Interviewer: The target is holo-[acyl-carrier-protein] synthase from a Bacillota bacterium.

Target sequence: MIHAGGLGVTFGIGVDVVDLPRIAKVLERFPQRFPERILSPREMDYCQRGRNFLGALAGRFAAKEAVMKALGVGLGQGISWQDIEILNENTGRPVVYLHGGLKTMAAKLGVGTILISISHGEVCAVAQALALRSGVGEI

Starting nanobody: EVQLVESGGGLVQTGDSLRLSCAASGSTDTFSWAAWFRQAPGKQRELVARVNSYGGTYYADFAKVRFTISRDTAKQTVYLQMSSLRPEDTAVYYCAVSDLVFDYWGQGTQVTVSS

Predicted complex (target, then binder):
């Protein structure tokens, strides 16, 4: 019997909302150190090419927080911001890549694909992450 | 400049409880994580417990049952509640906090547990 309300393939879900004025203040004070702490070099290049660096930075910050929430992990010993890298396909769709200790930990937890969506307006950025199990029906 | 001040350490007996406090001053920024580390004489510094910005916690194996990390965001203070203390818990305990830009460390507070 199939349980109608269950999400058997889902490992976890996370959402994060970030105030753009808050991020703007940190960016104004630390225009180099702050983005470099959060973004990989490839992410930095992507954000700098766009029209709205603040929005792109804040969106990636929110997305990395959402991913950590979906995995039930946090920053610190062995995990850094750049262990979560968000790159864009030619269509503009964001894709999550995990690195370092976080990649190993996610595999141990049985996580396969992590899906994300990012949006920002004038006052906030929001991101959602959906972590899917790797062992469910994999072929 | 952010300064971290640990307090609550001291000399106690085996089986006692202590609550360590770490107060942050000079900062209004929200931290990404806060943690307690300890260093016994002649040993390397080791993580005791960590709390992240959304309330998730992590504990070293020796601390999972006996210690609790918590935070009071209104006071910008992080606590480590230690119970059932043992002589092997004797160490200098350090508070560490990370915000969006910098990592900060306290000077440490001595905890000594006698037999």
């Amino acid at each position: 019997m199939i349980h109608a309300g269950g999400l058997g393939v889902t490992f976890g879900i996370g959402v994060d909302v970030v105030d753009l004025p808050r991020i703007a203040k940190v960016l104004e004070r630390f225009p180099q150190r702050f983005p470099e702490r959060i973004l990989s070099p490839r992410e930095m290049d992507y954000c700098q090419r766009g029209r709205n660096f603040l929005g792109a930075l804040a969106g990636r910050f929110a997305a990395k927080e959402a991913v950590m929430k979906a995995l039930g992990v946090g920053l610190g010993q062995g995990i850094s911001w750049q262990d979560i890298e968000i790159l864009n396909e030619n269509t503009g769709r964001p894709v999550v890549y995990l690195h370092g200790g976080l990649k190993t930990m996610a595999a141990k937890l049985g996580v396969g694909t992590i899906l994300i969506s990012i949006s920002h307006g004038e006052v906030c950025a929001v991101a959602q992450a959906l972590a899917l199990r790797s062992g469910v029906g994999e072929i | 400049e952010v300064q971290l001040v640990e307090s609550g350490g001291g000399l106690v007996q085996t089986g006692d409880s202590l609550r360590l406090s770490c107060a942050a001053s000079g900062s209004t920024d929200t931290f990404s994580w806060a943690a307690w580390f300890r260093q016994a004489p002649g040993k390397q510094r080791e993580l005791v417990a960590r709390v992240n910005s959304y309330g998730g916690t992590y504990y070293a194996d020796f601390a999972k049952v006996r210690f609790t990390i918590s935070r009071d965001t209104a006071k910008q203070t992080v606590y480590l509640q230690m119970s059932s203390l043992r002589p092997e818990d004797t160490a200098v305990y350090y508070c560490a906090v990370s915000d969006l830009v910098f990592d900060y460390w306290g000077q440490g507070t001595q905890v000594t547990v006698s037999s």

Designer: Every structure and binding effect discussed here is computed, not measured.

Interviewer: Numbering each chain sequentially, what does R50N/L100M do to the nanobody?

Designer: It gives a predicted gain. In CDR3, L100 packs against the target's F34 and F61. The longer, flexible M100 keeps those contacts and the backbone hydrogen bond to R37, and also reaches R22, I23 and V26. In CDR2, N50 loses the arginine's hydrogen bond to the backbone of target L75. Fuller packing may outweigh that loss, though the mutations aren't tested separately. This becomes the parent.

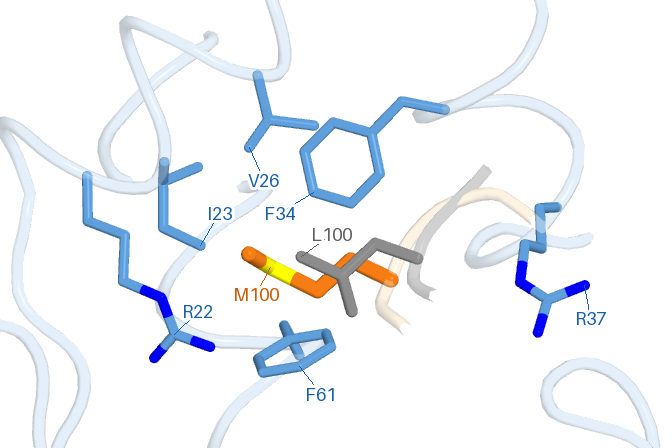
L100M near target R22, I23, V26, F34, R37 and F61, with the old side chain gray, the new one orange and the target's residues blue. Only one of the repeated predictions is pictured each time, with dashes for its possible hydrogen bonds; a bond that most other predictions lack is treated as absent in the text.

Interviewer: What about Y54T/D99N/D103N?

Designer: Predicted binding is far weaker, with no reliable pose. In the parent, CDR2's Y54 lies against target K69, while in CDR3, D99 hydrogen-bonds to target R37 through its backbone and D103 forms a salt bridge with it. Neutralizing both aspartates probably weakens the attraction to that arginine.

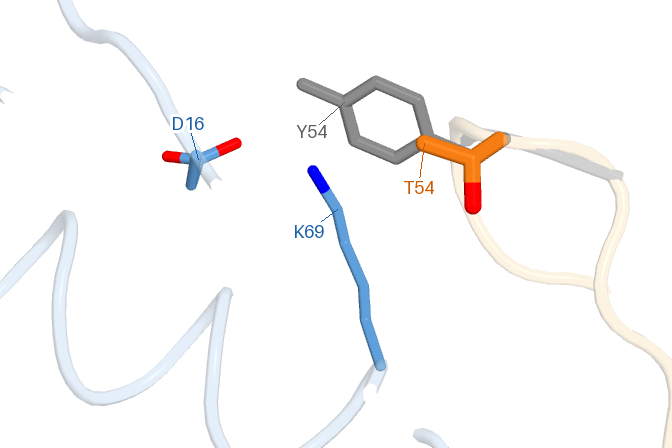
Y54T laid onto the parent's pose, near target D16 and K69.

Interviewer: And S32A/D99S/F102Y/D103E?

Designer: That is a predicted loss, and the binder's placement is uncertain. CDR1's S32 only grazes target E65 and W81, but CDR3's F102 packs against F30 and R33. Tyrosine adds a hydroxyl there, and glutamate lengthens the acid that pairs with R37. Keeping a negative charge at 103 isn't enough in this combination.

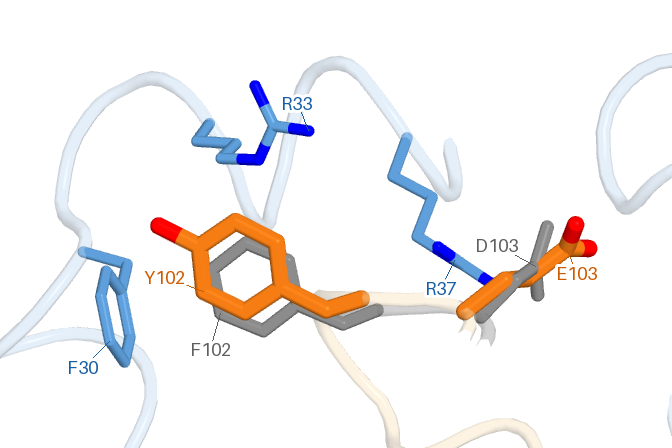
F102Y/D103E with target F30, R33 and R37.

Interviewer: How does S98G/D99N/F102Y/D103L fare?

Designer: Predicted affinity falls sharply, and no convincing complex emerges. All these mutations sit in CDR3. Leucine cannot replace D103's salt bridge to target R37, and glycine may loosen the loop, but the blame can't be divided.

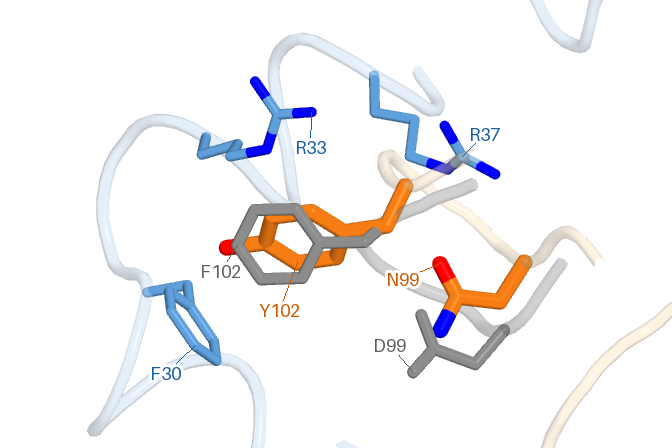
F102Y/D99N laid onto the parent's pose, beside target F30, R33 and R37.

Interviewer: What happens with N50E alone?

Designer: It is predicted to impair binding. N50 brushes G74 and L75 in a target loop, whereas E50 rests against Q77. The contacts don't clearly explain the loss, though a charge without a hydrogen-bond partner could be costly.

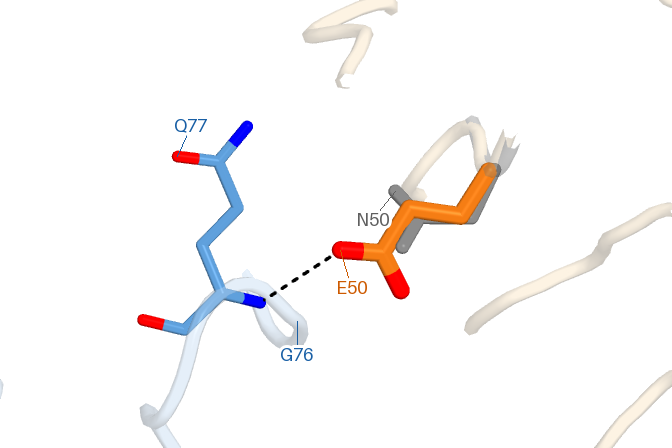
N50E near target G76 and Q77, with the old binder laid onto the new pose.

Interviewer: And S32T/W33Y/V101I?

Designer: A large predicted loss, without a dependable pose. Besides the lightly engaged S32, this changes CDR1's W33, which covers target L75 and G76, and CDR3's V101, which fits against F30, R33 and F34. Tyrosine may cover less of the loop, or isoleucine may crowd its site.

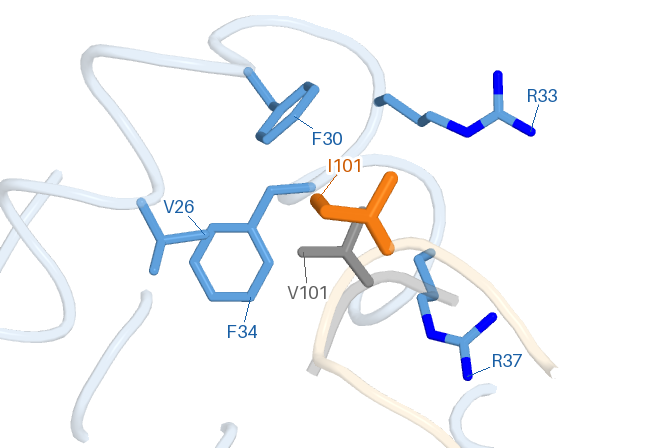
V101I among target V26, F30, R33, F34 and R37.

Interviewer: What does T57K/D99G/F102V/D103H give?

Designer: Much lower predicted affinity and an unresolved binding mode. CDR2's T57 has no steady target contact. The likelier trouble is in CDR3, which gives up both the ring against target F30 and R33 and the acid paired with R37.

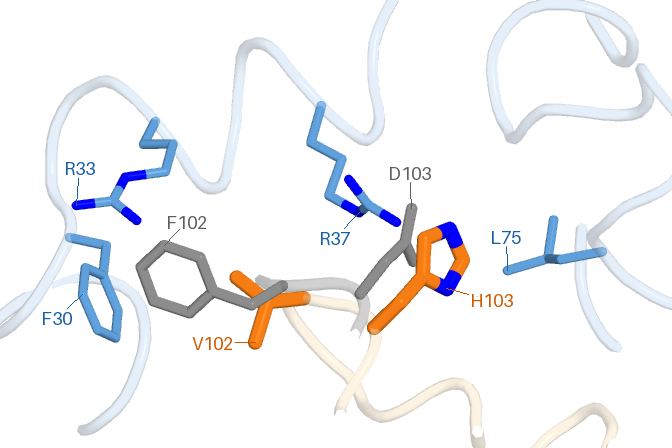
F102V/D103H with target F30, R33, R37 and L75.

Interviewer: What about S98R by itself?

Designer: It is predicted to impair binding severely, leaving no trustworthy pose. The parent's S98 makes only slight contact with target R37. A long, positive side chain there may repel that arginine or simply lack room.

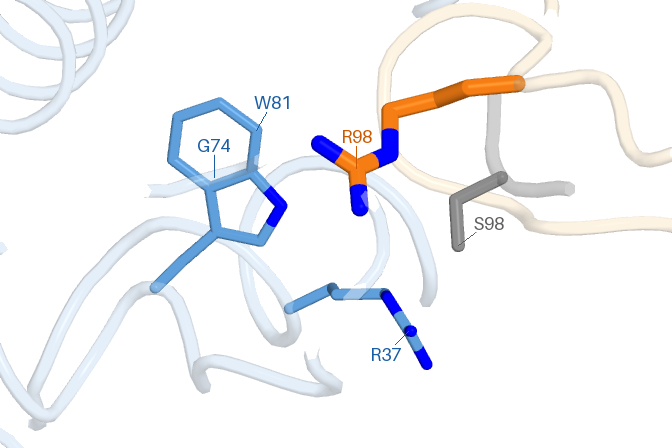
S98R near target R37, G74 and W81.

Interviewer: And T57S/D99P?

Designer: Predicted binding is much weaker, and the complex is poorly defined. T57S is a mild change at a position without lasting contact, so I suspect D99P. Proline removes a charge and constrains the backbone just where it hydrogen-bonds to target R37.

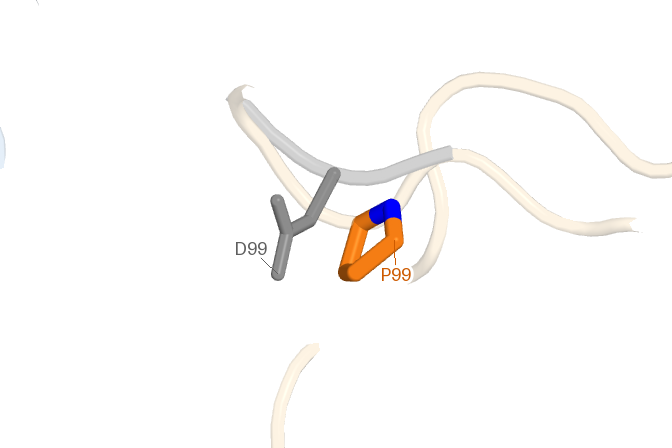
D99P laid onto the parent's pose, with no target residue close enough to draw.

Interviewer: How does D29Y/N50E/Y54D come out?

Designer: Predicted affinity increases. In CDR1, D29 hardly reaches target R22, while Y29 packs on V26. D54 keeps the tyrosine's contact with target K69 and adds a salt bridge. E50 now lies against G74 and hydrogen-bonds to Q77 and the G76 backbone. The binder's framework L47 also gains contact with G76, and its V101 a backbone hydrogen bond to R37. Since N50E alone gives a predicted loss, its value seems to depend on the accompanying mutations. This design is the new parent.

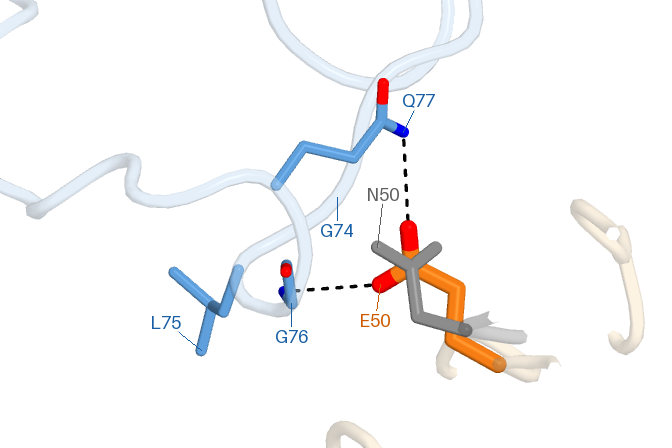
N50E beside target G74, L75, G76 and Q77.

Interviewer: What about E50N/V101F/F102D/D103E?

Designer: Predicted affinity drops steeply, and the binder finds no clear position. E50's hydrogen bonds to the target loop are probably lost. In CDR3, a bulky ring replaces the compact V101, and an acid replaces F102, an unlikely match for target F30. The salt bridge to R37 must also accommodate a longer side chain.

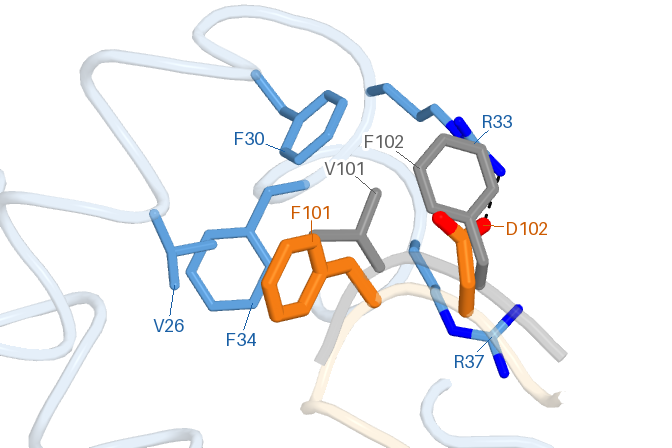
V101F/F102D with target V26, F30, R33, F34 and R37.

Interviewer: And S32Y/E50R/S53N/M100L?

Designer: Predicted binding is weaker, and the pose shifts. Y32 gains packing on target R22 and F61, and R50 trades the loop hydrogen bonds for a salt bridge with E65. CDR2's residue 53 goes from grazing E65 to grazing R22. But L100 no longer reaches I23 or V26, the binder's W33 and L47 leave G76, and the backbones of 99 and 100 lose their bonds to R37. The new contacts apparently don't repay those losses.

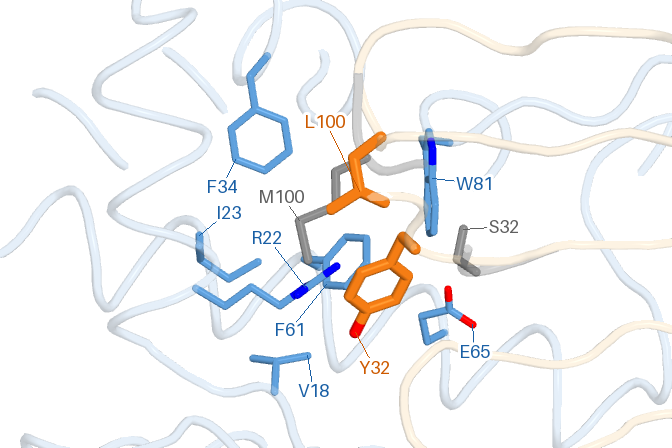
M100L/S32Y near target R22, I23, F34, F61, E65 and W81.

Interviewer: What does Y29I/W33Y/E50D/D54P do?

Designer: It brings a large predicted loss, with no credible pose to inspect. Proline cannot keep D54's salt bridge to target K69, and the shorter D50 may fall short of G76 and Q77. The side chains against target V26 and L75 shrink too.

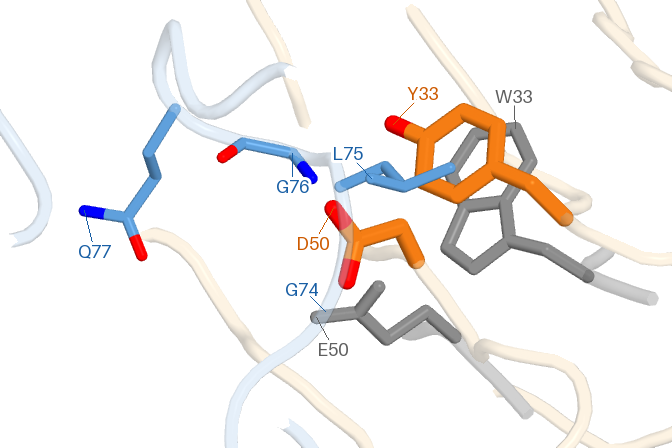
E50D/W33Y beside target G74, L75, G76 and Q77.

Interviewer: And Y29E/D103W?

Designer: Predicted affinity is far lower, and the docking is uncertain. A charge replaces the ring on hydrophobic target V26, and a large ring replaces the charge paired with R37. Either mismatch could be responsible.

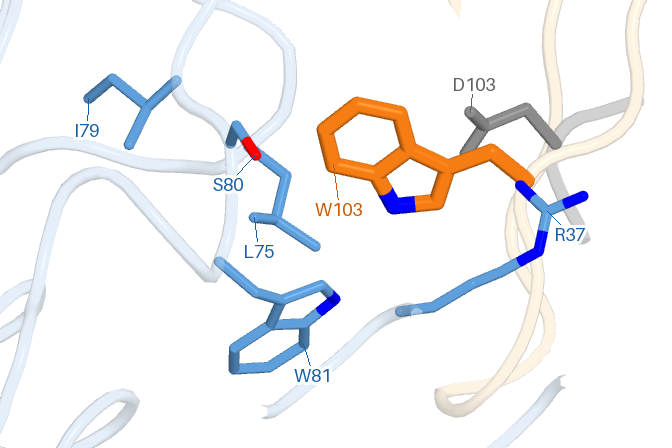
D103W near target R37, L75, I79, S80 and W81.

Interviewer: What about S32L alone?

Designer: It is predicted to improve binding. The parent's S32 has no stable target contact, whereas leucine packs against F61 and W81. As the only mutation, it earns the credit, probably by burying hydrophobic surface against those rings. It is carried forward.

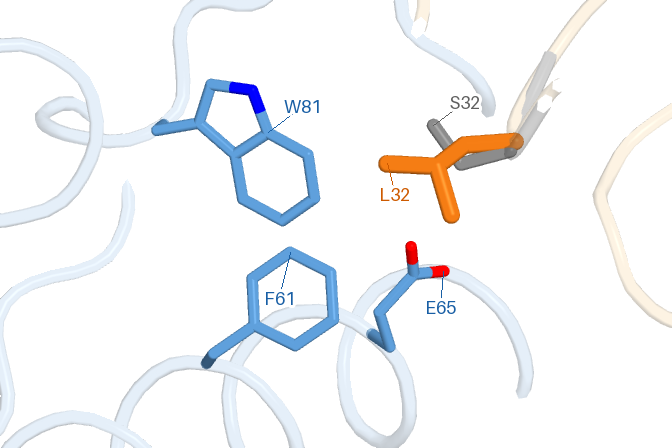
S32L with target F61, E65 and W81.

Interviewer: And T30G/L32I/S53K/G56N?

Designer: Predicted binding is stronger. I32 preserves the packing on target F61 and W81. K53 exchanges serine's hydrogen bond to E65 for packing against it and a salt bridge with D16, although it sits near the positive K69. CDR1's residue 30 still only skims R22, and CDR2's N56 now just touches K69. The binder's Y29 gains contact with target F30, and a backbone bond to R37 passes from V101 to F102. The new salt bridge is a plausible contributor, but nothing isolates it. These mutations are kept.

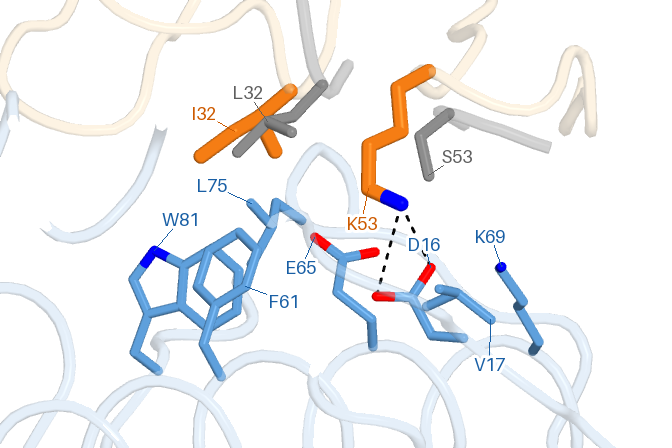
L32I/S53K near target D16, F61, E65, K69 and W81.

Interviewer: Which design is best overall?

Designer: That one, which is D29Y/T30G/S32I/R50E/S53K/Y54D/G56N/L100M relative to the start. Its predicted binding is far stronger than the starting nanobody's, and its interface is modelled with confidence.

Final sequence: EVQLVESGGGLVQTGDSLRLSCAASGSTYGFIWAAWFRQAPGKQRELVAEVNKDGNTYYADFAKVRFTISRDTAKQTVYLQMSSLRPEDTAVYYCAVSDMVFDYWGQGTQVTVSS

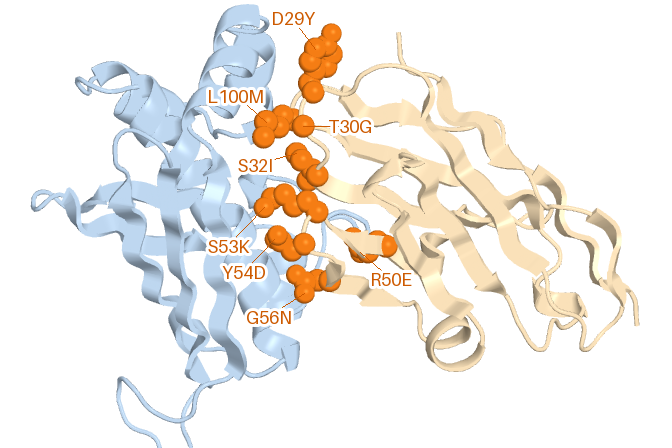
The whole final complex, with the target pale blue, the binder pale orange and side chains that differ from the start as orange spheres.

Interviewer: So what does this target want from a binder?

Designer: The predictions favor hydrophobic cover for its helices. That means methionine at binder position 100 against I23, V26, F34 and F61, V101 and F102 against F30 and R33, and leucine or isoleucine at 32 against F61 and W81. The binder's Y29 adds packing on target R29 and F30 and a hydrogen bond to R29.

They also favor matched polar partners. Target R37 takes hydrogen bonds from the CDR3 backbone and a salt bridge from D103, while binder K53 and D54 pair with target D16 and K69. The target's G74 to Q77 loop is held by the binder's W33, L47, Y58 and E50, though that glutamate appears useful only in the right context.

They argue against arginine at 98 and against disturbing W33, D99, V101, F102 or D103. Every design that changes one of those five shows a predicted loss, but always with several mutations at once, so their individual importance remains an inference.